The target is an RTX toxin-activating lysine-acyltransferase from Pseudomonadota.

Target sequence: MLPAIESNQYVLLKRDGFPIAFCSWANLNLENEIKYLDDVASLVADDWTSGDRRWFIDWIAPFGDSDALYKHMRDNFPNELFRAIRVDPDSRVGKISEFHGGKIDKKLASKIFQQYHFELMSELKNKQNFKFSLVNS

Starting nanobody, numbered sequentially along the chain: DVQLQESGGGLVQAGGSLRLSCAASGSVLSLIFMGWWRQAPGKEREFVARINKFGFSILADSVKGRFTISIDSAENTLALQMNRLKPEDTAVYYCFALGSDEYWGQGTQVTVSS

Structure prediction before any mutation:
Amino acid sequence: MLPAIESNQYVLLKRDGFPIAFCSWANLNLENEIKYLDDVASLVADDWTSGDRRWFIDWIAPFGDSDALYKHMRDNFPNELFRAIRVDPDSRVGKISEFHGGKIDKKLASKIFQQYHFELMSELKNKQNFKFSLVNS
Amino acid sequence: DVQLQESGGGLVQAGGSLRLSCAASGSVLSLIFMGWWRQAPGKEREFVARINKFGFSILADSVKGRFTISIDSAENTLALQMNRLKPEDTAVYYCFALGSDEYWGQGTQVTVSS
Repeated sequence: MLPAIESNQYVLLKRDGFPIAFCSWANLNLENEIKYLDDVASLVADDWTSGDRRWFIDWIAPFGDSDALYKHMRDNFPNELFRAIRVDPDSRVGKISEFHGGKIDKKLASKIFQQYHFELMSELKNKQNFKFSLVNS
Repeated sequence: DVQLQESGGGLVQAGGSLRLSCAASGSVLSLIFMGWWRQAPGKEREFVARINKFGFSILADSVKGRFTISIDSAENTLALQMNRLKPEDTAVYYCFALGSDEYWGQGTQVTVSS
């Protein structure tokens, strides 16, 4: 949370002046993306502004307002793309969800995410320590 | 709409260098990535490098340390500096861009002789 505030890479959603949802994101280079995918607790503050590969870090909607946060992000970040990681605690398999803003065509978003995935897999071809899969959001 | 025009291809001896250029025109402010793919005879297209509008770049493992990708945003010109060229680098090199759509140039031949 503190790195998000320092980089101004967060949204705090309010209803009638009261906080109802929060998200934060990091802008990673490829090296830091690999580090994050290997260990979701590994990022340090300087990593959050290292590149262009954008990842949601926090997504908190304790009163059931996740859909409102999602709509807010689509409307207010209309030309942006994000990914998120979910880790199944039983299998320890990470799953990747994809988000794109409301003005990005779905086919274009898919091609950009495919390019990111291609880059990641090419760099990871010699790594043996983790598994992950692409998940449609 | 975006149009891409490659230049700078040619014949070079192994160990030599070439600089490819790709001029982009049209709706260039919408572009997210520009880059290079290549295709050798009888093979599928192979990714070479891409750069985004902020200067962050990725190069394929086969060309890391030998090729450099850059963009001159004032002239909307993408460049690929190719050093220590090998016969395996022989291919048609295609400029590509991703923005509102996927755009490709016509290709420029690079031939690296032993």

The structures and binding outcomes here are all computed predictions, with no measurements behind them.

## Candidate 1: R50Y

The R50Y variant is predicted to bind more weakly than the starting design. It trades a positive charge in the binder's CDR2 loop for an aromatic ring. Neither version can be placed reliably on the target, so contacts cannot explain the loss.

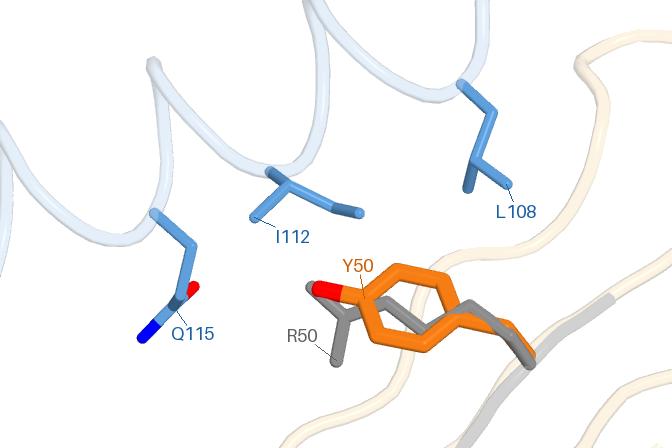
R50Y near target L108, I112 and Q115 (blue), with the old side chain (gray) overlaid on the pose of the new one (orange). The close-ups each come from a single predicted structure, whose polar contacts are dashed; a bond that most other predictions lack is treated as absent in the text.

## Candidate 2: L98Q

Swap in L98Q and the nanobody ends up a weaker predicted binder. A hydrophobic CDR3 side chain becomes polar, but with the binding geometry still uncertain, the cause is unclear.

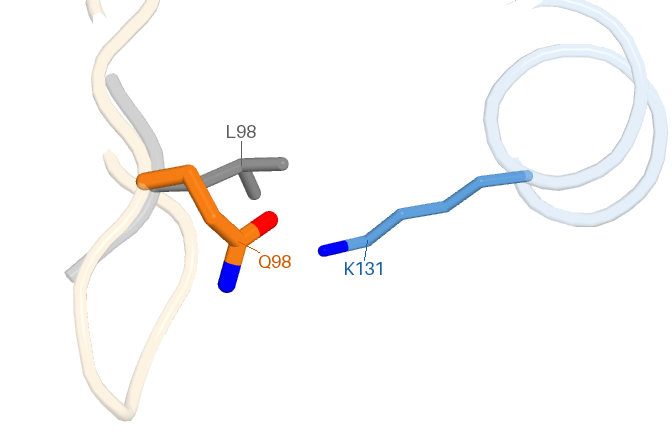
L98Q near target K131, with the old binder overlaid on the new pose.

## Candidate 3: F33Y

The predicted effect of F33Y on binding is unfavorable. It adds a hydroxyl to a CDR1 ring, again with no dependable contacts to interpret. The starting design stays.

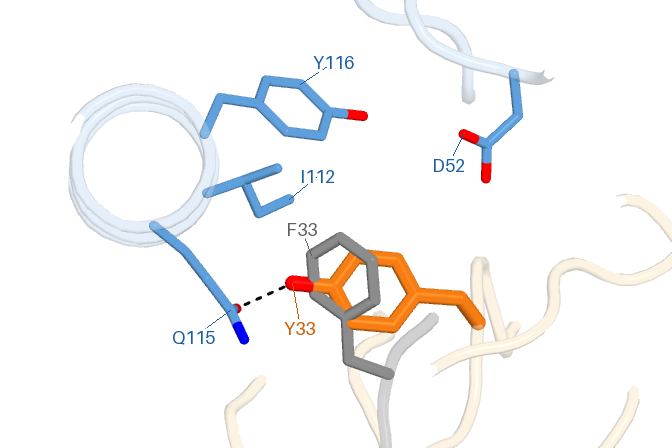
F33Y with target D52, I112, Q115 and Y116.

## Candidate 4: I58V

I58V is a probable improvement in modelled binding. With this CDR2 side chain one carbon smaller, the binder takes up a well-defined position, V58 resting against target E119. Valine may simply fit the space better. This becomes the best design so far.

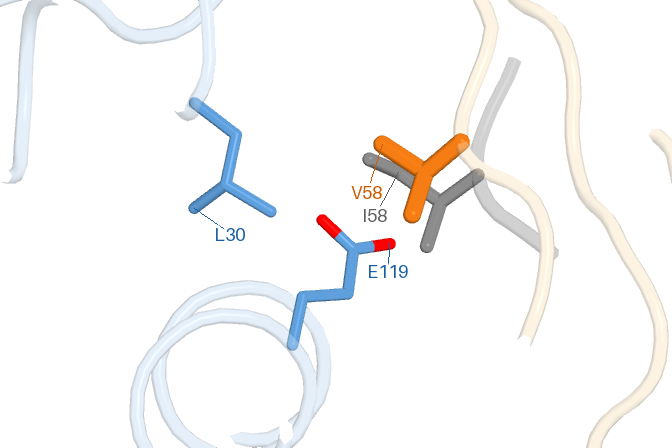
I58V with target L30 and E119.

## Candidate 5: R50L+F56L+V58G+G99T

Predicted binding for R50L+F56L+V58G+G99T is far weaker than for the best design so far. Beforehand, binder R50 forms salt bridges with target D52 and E119, and F56 lies along target S50, G51 and D52. Binder V58 meets target E119, while G99 in CDR3 grazes target L108. Afterward, no reliable placement remains. Losing the salt bridges is a plausible cause, but the four swaps cannot be separated.

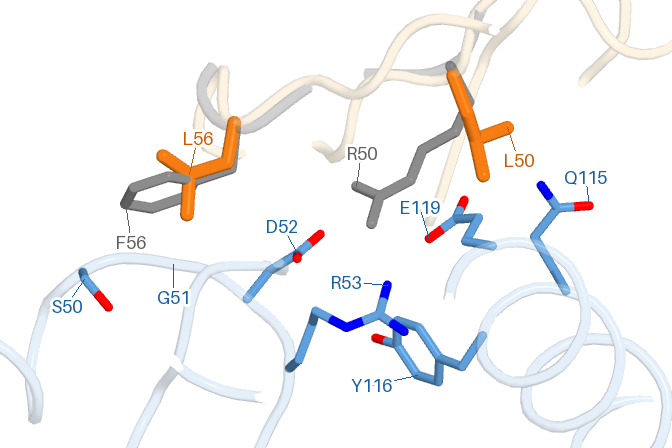
R50L+F56L overlaid on the earlier pose, near target G51, D52 and E119.

## Candidate 6: I32Y

Swap in I32Y and the result is a stronger predicted binder. In CDR1, isoleucine touches only target I112. Tyrosine keeps that contact, reaches target L81 and hydrogen-bonds to target Y116, suggesting that a larger ring covers this mostly hydrophobic patch better. The swap is kept alongside I58V.

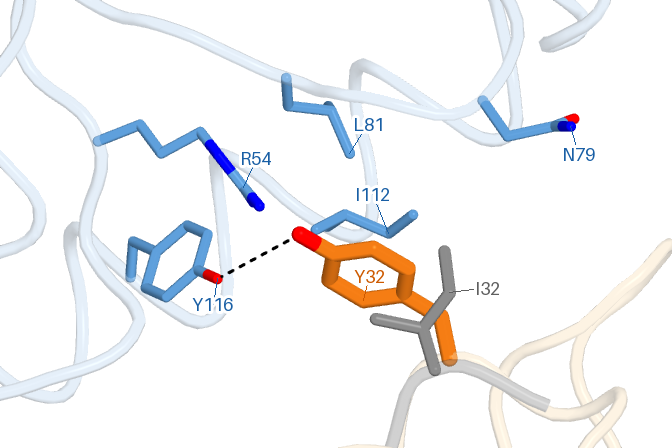
I32Y with target L81, I112 and Y116.

## Candidate 7: N52T+F56W+G99L+S100V

The computed effect of N52T+F56W+G99L+S100V on binding is unfavorable. In CDR2, T52 still touches target D52 but lacks the hydrogen bond asparagine made, while W56 adds target S50 to its neighbors. In CDR3, L99 and V100 only brush target L108, as their predecessors did. The extra bulk may not repay the lost hydrogen bond, though no swap is tested alone.

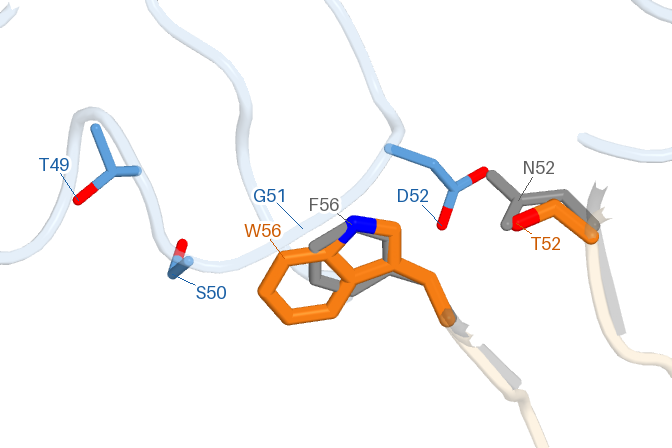
F56W+N52T with target S50, G51 and D52.

## Candidate 8: R50F

R50F is a probable impairment of modelled binding, and a large one. Arginine pairs with target D52 and E119 despite the positive target R53 nearby. Phenylalanine cannot form those salt bridges, and the binder's placement becomes uncertain. This acidic spot appears to need a positive partner.

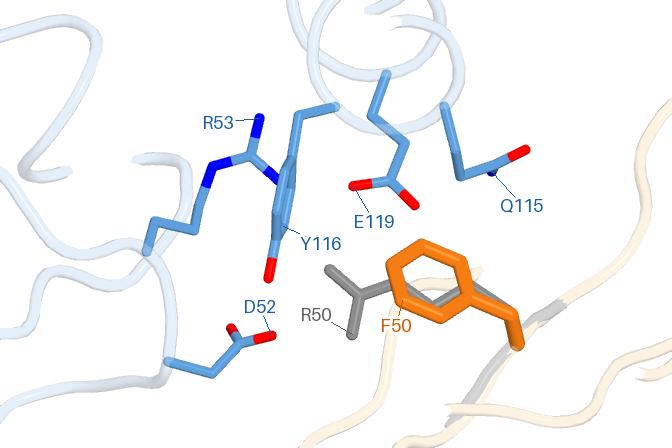
R50F overlaid on the earlier pose, near target D52, R53 and E119.

## Candidate 9: Y32W+V58D+S100L+E102Q

The Y32W+V58D+S100L+E102Q variant is predicted to bind far more strongly than the best design so far. Binder W32 gives up the hydrogen bond to target Y116 but adds target L108 to L81 and I112. Binder L100 sits against target K107 and L108, where serine only grazed the latter.

Where valine leaned on target E119, D58 meets target N29 and L30, hydrogen-bonds to the L30 backbone and forms a salt bridge with target R53, although the target's negative D52 and E119 are close. In CDR3, Q102 loses glutamate's salt bridge to target K111 and just brushes target Q115.

The whole binder also shifts. Its framework residues W37, E44 and F47 gain contacts with target S122, K125 and L30, respectively, while its F47, N52 and F56 stop packing against target F118, D52 and G51. No single swap can take the credit, and all four carry forward.

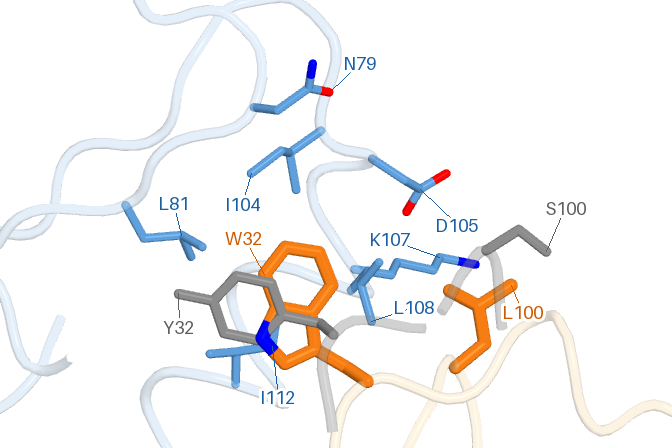
Y32W+S100L with target L81, K107, L108 and I112.

## Candidate 10: L100S

Swap in L100S and the nanobody ends up a far weaker predicted binder. Without leucine against target K107 and L108, it has no dependable pose. This reversal isolates L100 as important, probably because it covers hydrophobic surface that small, polar serine cannot.

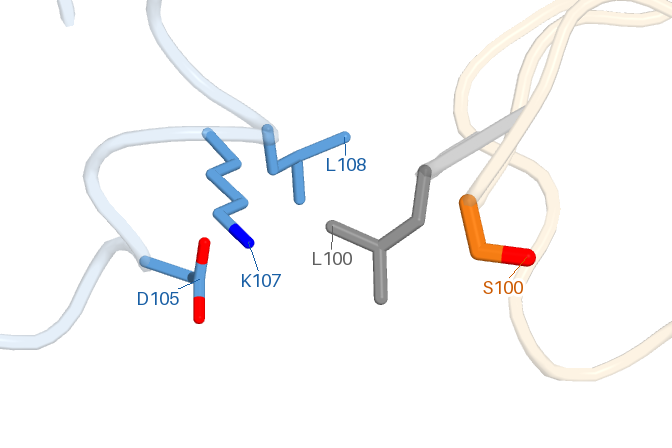
L100S overlaid on the earlier pose, near target D105, K107 and L108.

## Candidate 11: F33D+L59Q+F96I+G99I

The predicted effect of F33D+L59Q+F96I+G99I is strongly unfavorable. Before the swaps, binder F33 nestles against target I112, Q115 and Y116, and F96 in CDR3 also meets Q115. Binder L59 skims target L30, and G99 skims target L108 and K111. The variant cannot be placed reliably. A charge replacing the well-packed F33 is a reasonable suspect, but the other swaps may contribute.

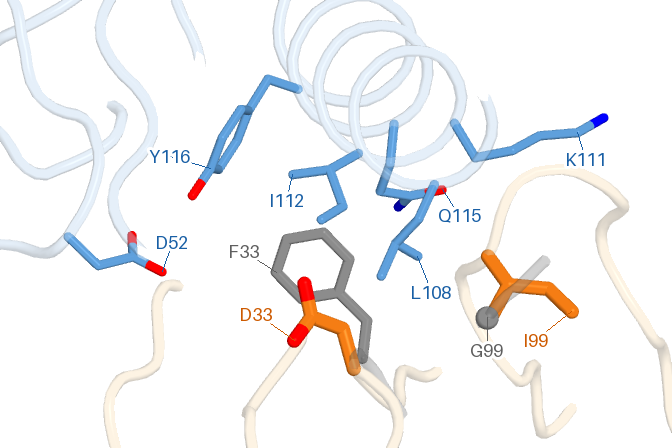
F33D+G99I overlaid on the earlier pose, near target L108, I112, Q115 and Y116.

## Candidate 12: L98Q

On the best design so far, L98Q is a probable large impairment of computed binding. Leucine lies against target K111 and Q115, whereas glutamine leaves the pose unresolved. Those polar target residues have hydrocarbon stems, which likely favor a nonpolar neighbor.

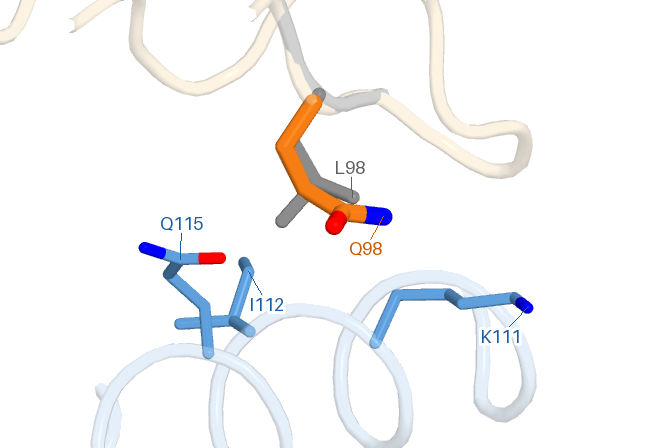
L98Q overlaid on the earlier pose, near target K111, I112 and Q115.

## Candidate 13: W32I

Predicted binding for W32I is far weaker than for the best design so far. Tryptophan spans target L81, L108 and I112, and restoring isoleucine leaves no trustworthy placement. As with I32Y, the patch seems to reward a broad ring over hydrophobicity alone.

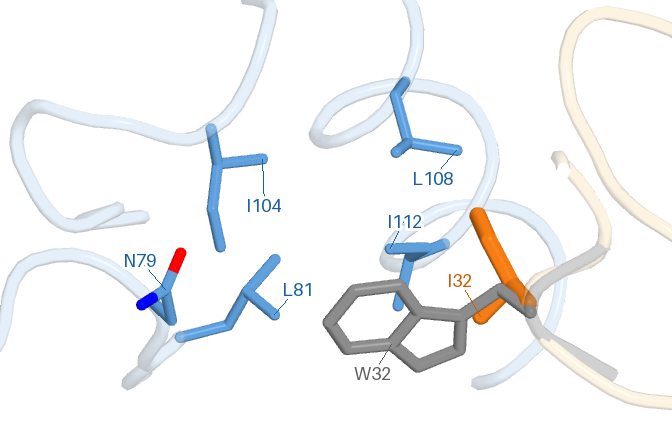
W32I overlaid on the earlier pose, near target L81, L108 and I112.

## Candidate 14: D58T

Swap in D58T and expected binding weakens. Threonine still touches target L30 and gains a hydrogen bond to target D52, but loses the target R53 salt bridge and the L30 backbone bond. Binder D61 also comes near the like-charged target E123. Aspartate's interactions apparently outweigh the cost of its acidic neighbors.

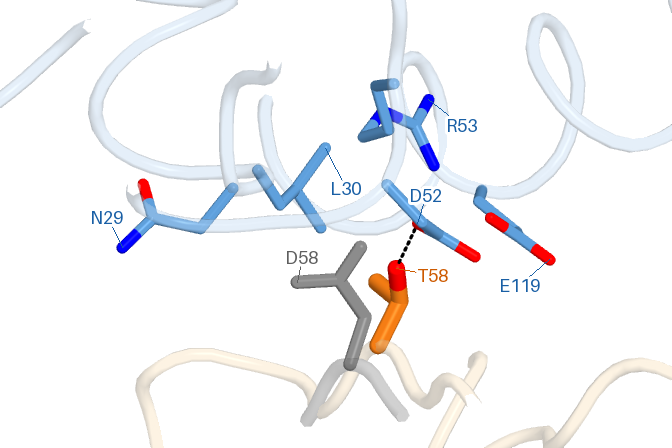
D58T with target L30, D52 and R53.

## Candidate 15: L98Y

The modelled effect of L98Y on binding is strongly unfavorable. Leucine's fit against target K111 and Q115 gives way to an uncertain pose. A rigid ring may be too bulky beside this target helix.

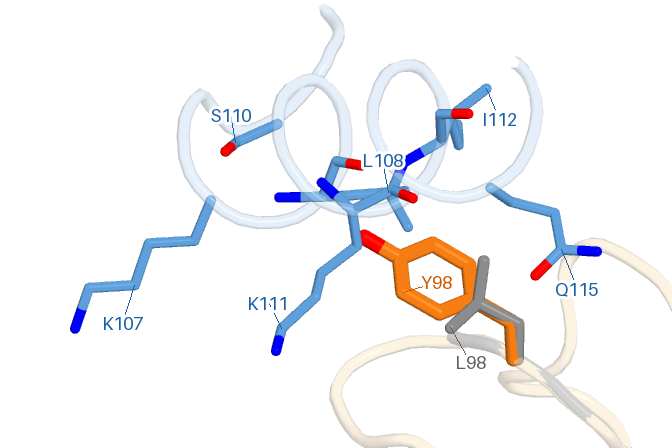
L98Y overlaid on the earlier pose, near target L108, K111 and Q115.

## Candidate 16: F33Y

On the best design so far, F33Y is a probable large setback for predicted binding. Tyrosine keeps phenylalanine's contact with target Q115 but loses target I112 and Y116. The site seems to accommodate even an added hydroxyl poorly.

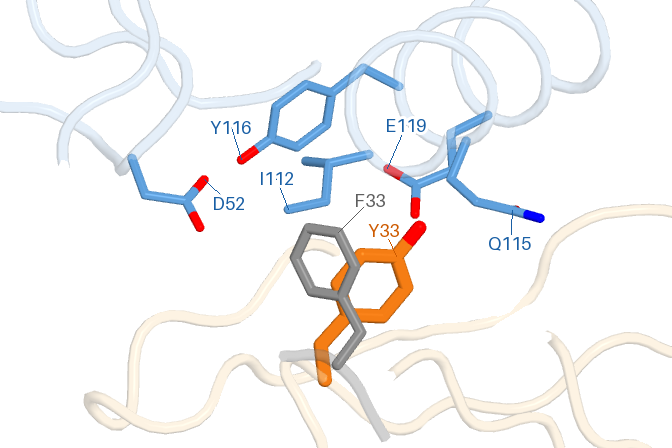
F33Y with target I112, Q115, Y116 and E119.

## Candidate 17: L98W

The L98W variant is predicted to bind far more weakly than the best design so far. With tryptophan replacing the leucine beside target K111 and Q115, no clear binding geometry emerges. Together with glutamine and tyrosine, this suggests that both size and nonpolar character matter here.

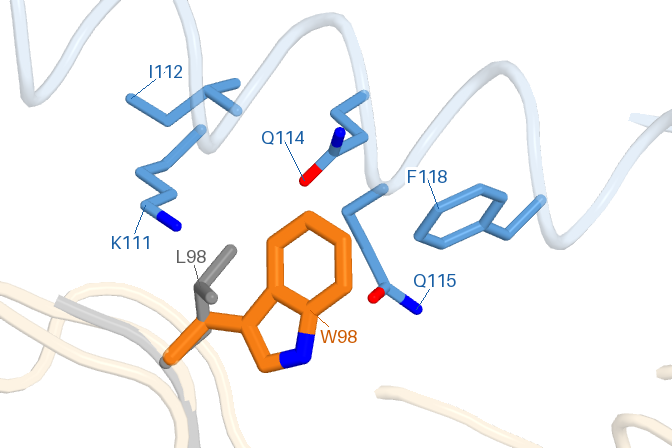
L98W overlaid on the earlier pose, near target K111, Q115 and F118.

## Candidate 18: F33I+R50N+F56S+D58N

Swap in F33I+R50N+F56S+D58N and the result is a far weaker predicted binder, with no reliable pose. The binder loses the F33 ring against target I112, Q115 and Y116, the F56 ring against target D52, and the charges that paired with target D52, E119 and R53. Any of these losses could contribute.

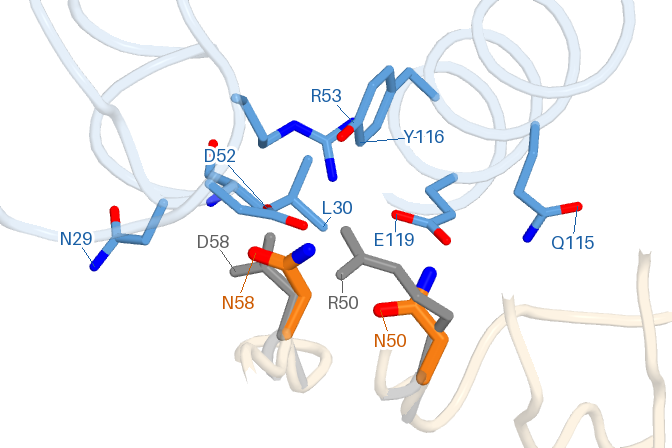
D58N+R50N overlaid on the earlier pose, near target L30, D52, R53 and E119.

## What this target wants

The best design overall is candidate 9, predicted to bind far better than the start. It differs from the start by I32W+I58D+S100L+E102Q.

Final sequence: DVQLQESGGGLVQAGGSLRLSCAASGSVLSLWFMGWWRQAPGKEREFVARINKFGFSDLADSVKGRFTISIDSAENTLALQMNRLKPEDTAVYYCFALGLDQYWGQGTQVTVSS

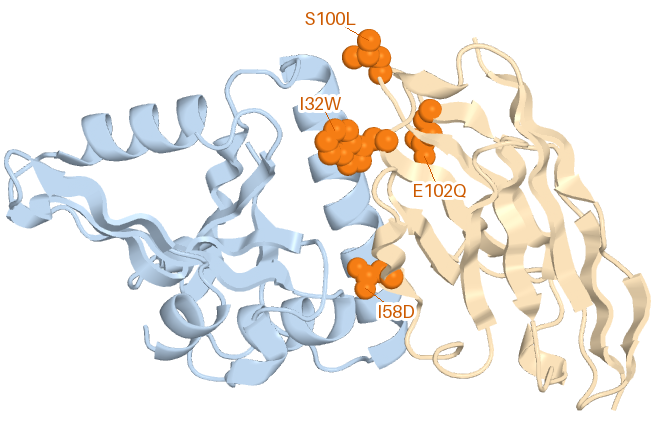
The final complex, with the target pale blue, the binder pale orange and the changed side chains as orange spheres.

The predictions favor well-fitted hydrophobic side chains along the target's helical stretch from K107 to Y116 and nearby L81. On the binder, that means a large aromatic at 32, phenylalanine at 33, and leucines at 98 and 100.

They also favor complementary charges in CDR2: arginine at 50 for target D52 and E119, and aspartate at 58 for target R53 and the L30 backbone. Binder N52, F56 and F96 add contacts but were changed only in groups. Framework residues W37, E44, E46, F47, D61 and K64 extend the modelled interface and were never varied.

The changes to avoid, by these predictions, are removing the charge at 50 or 58, going back to isoleucine at 32 or serine at 100, adding a hydroxyl at 33, and putting a polar or aromatic side chain at 98.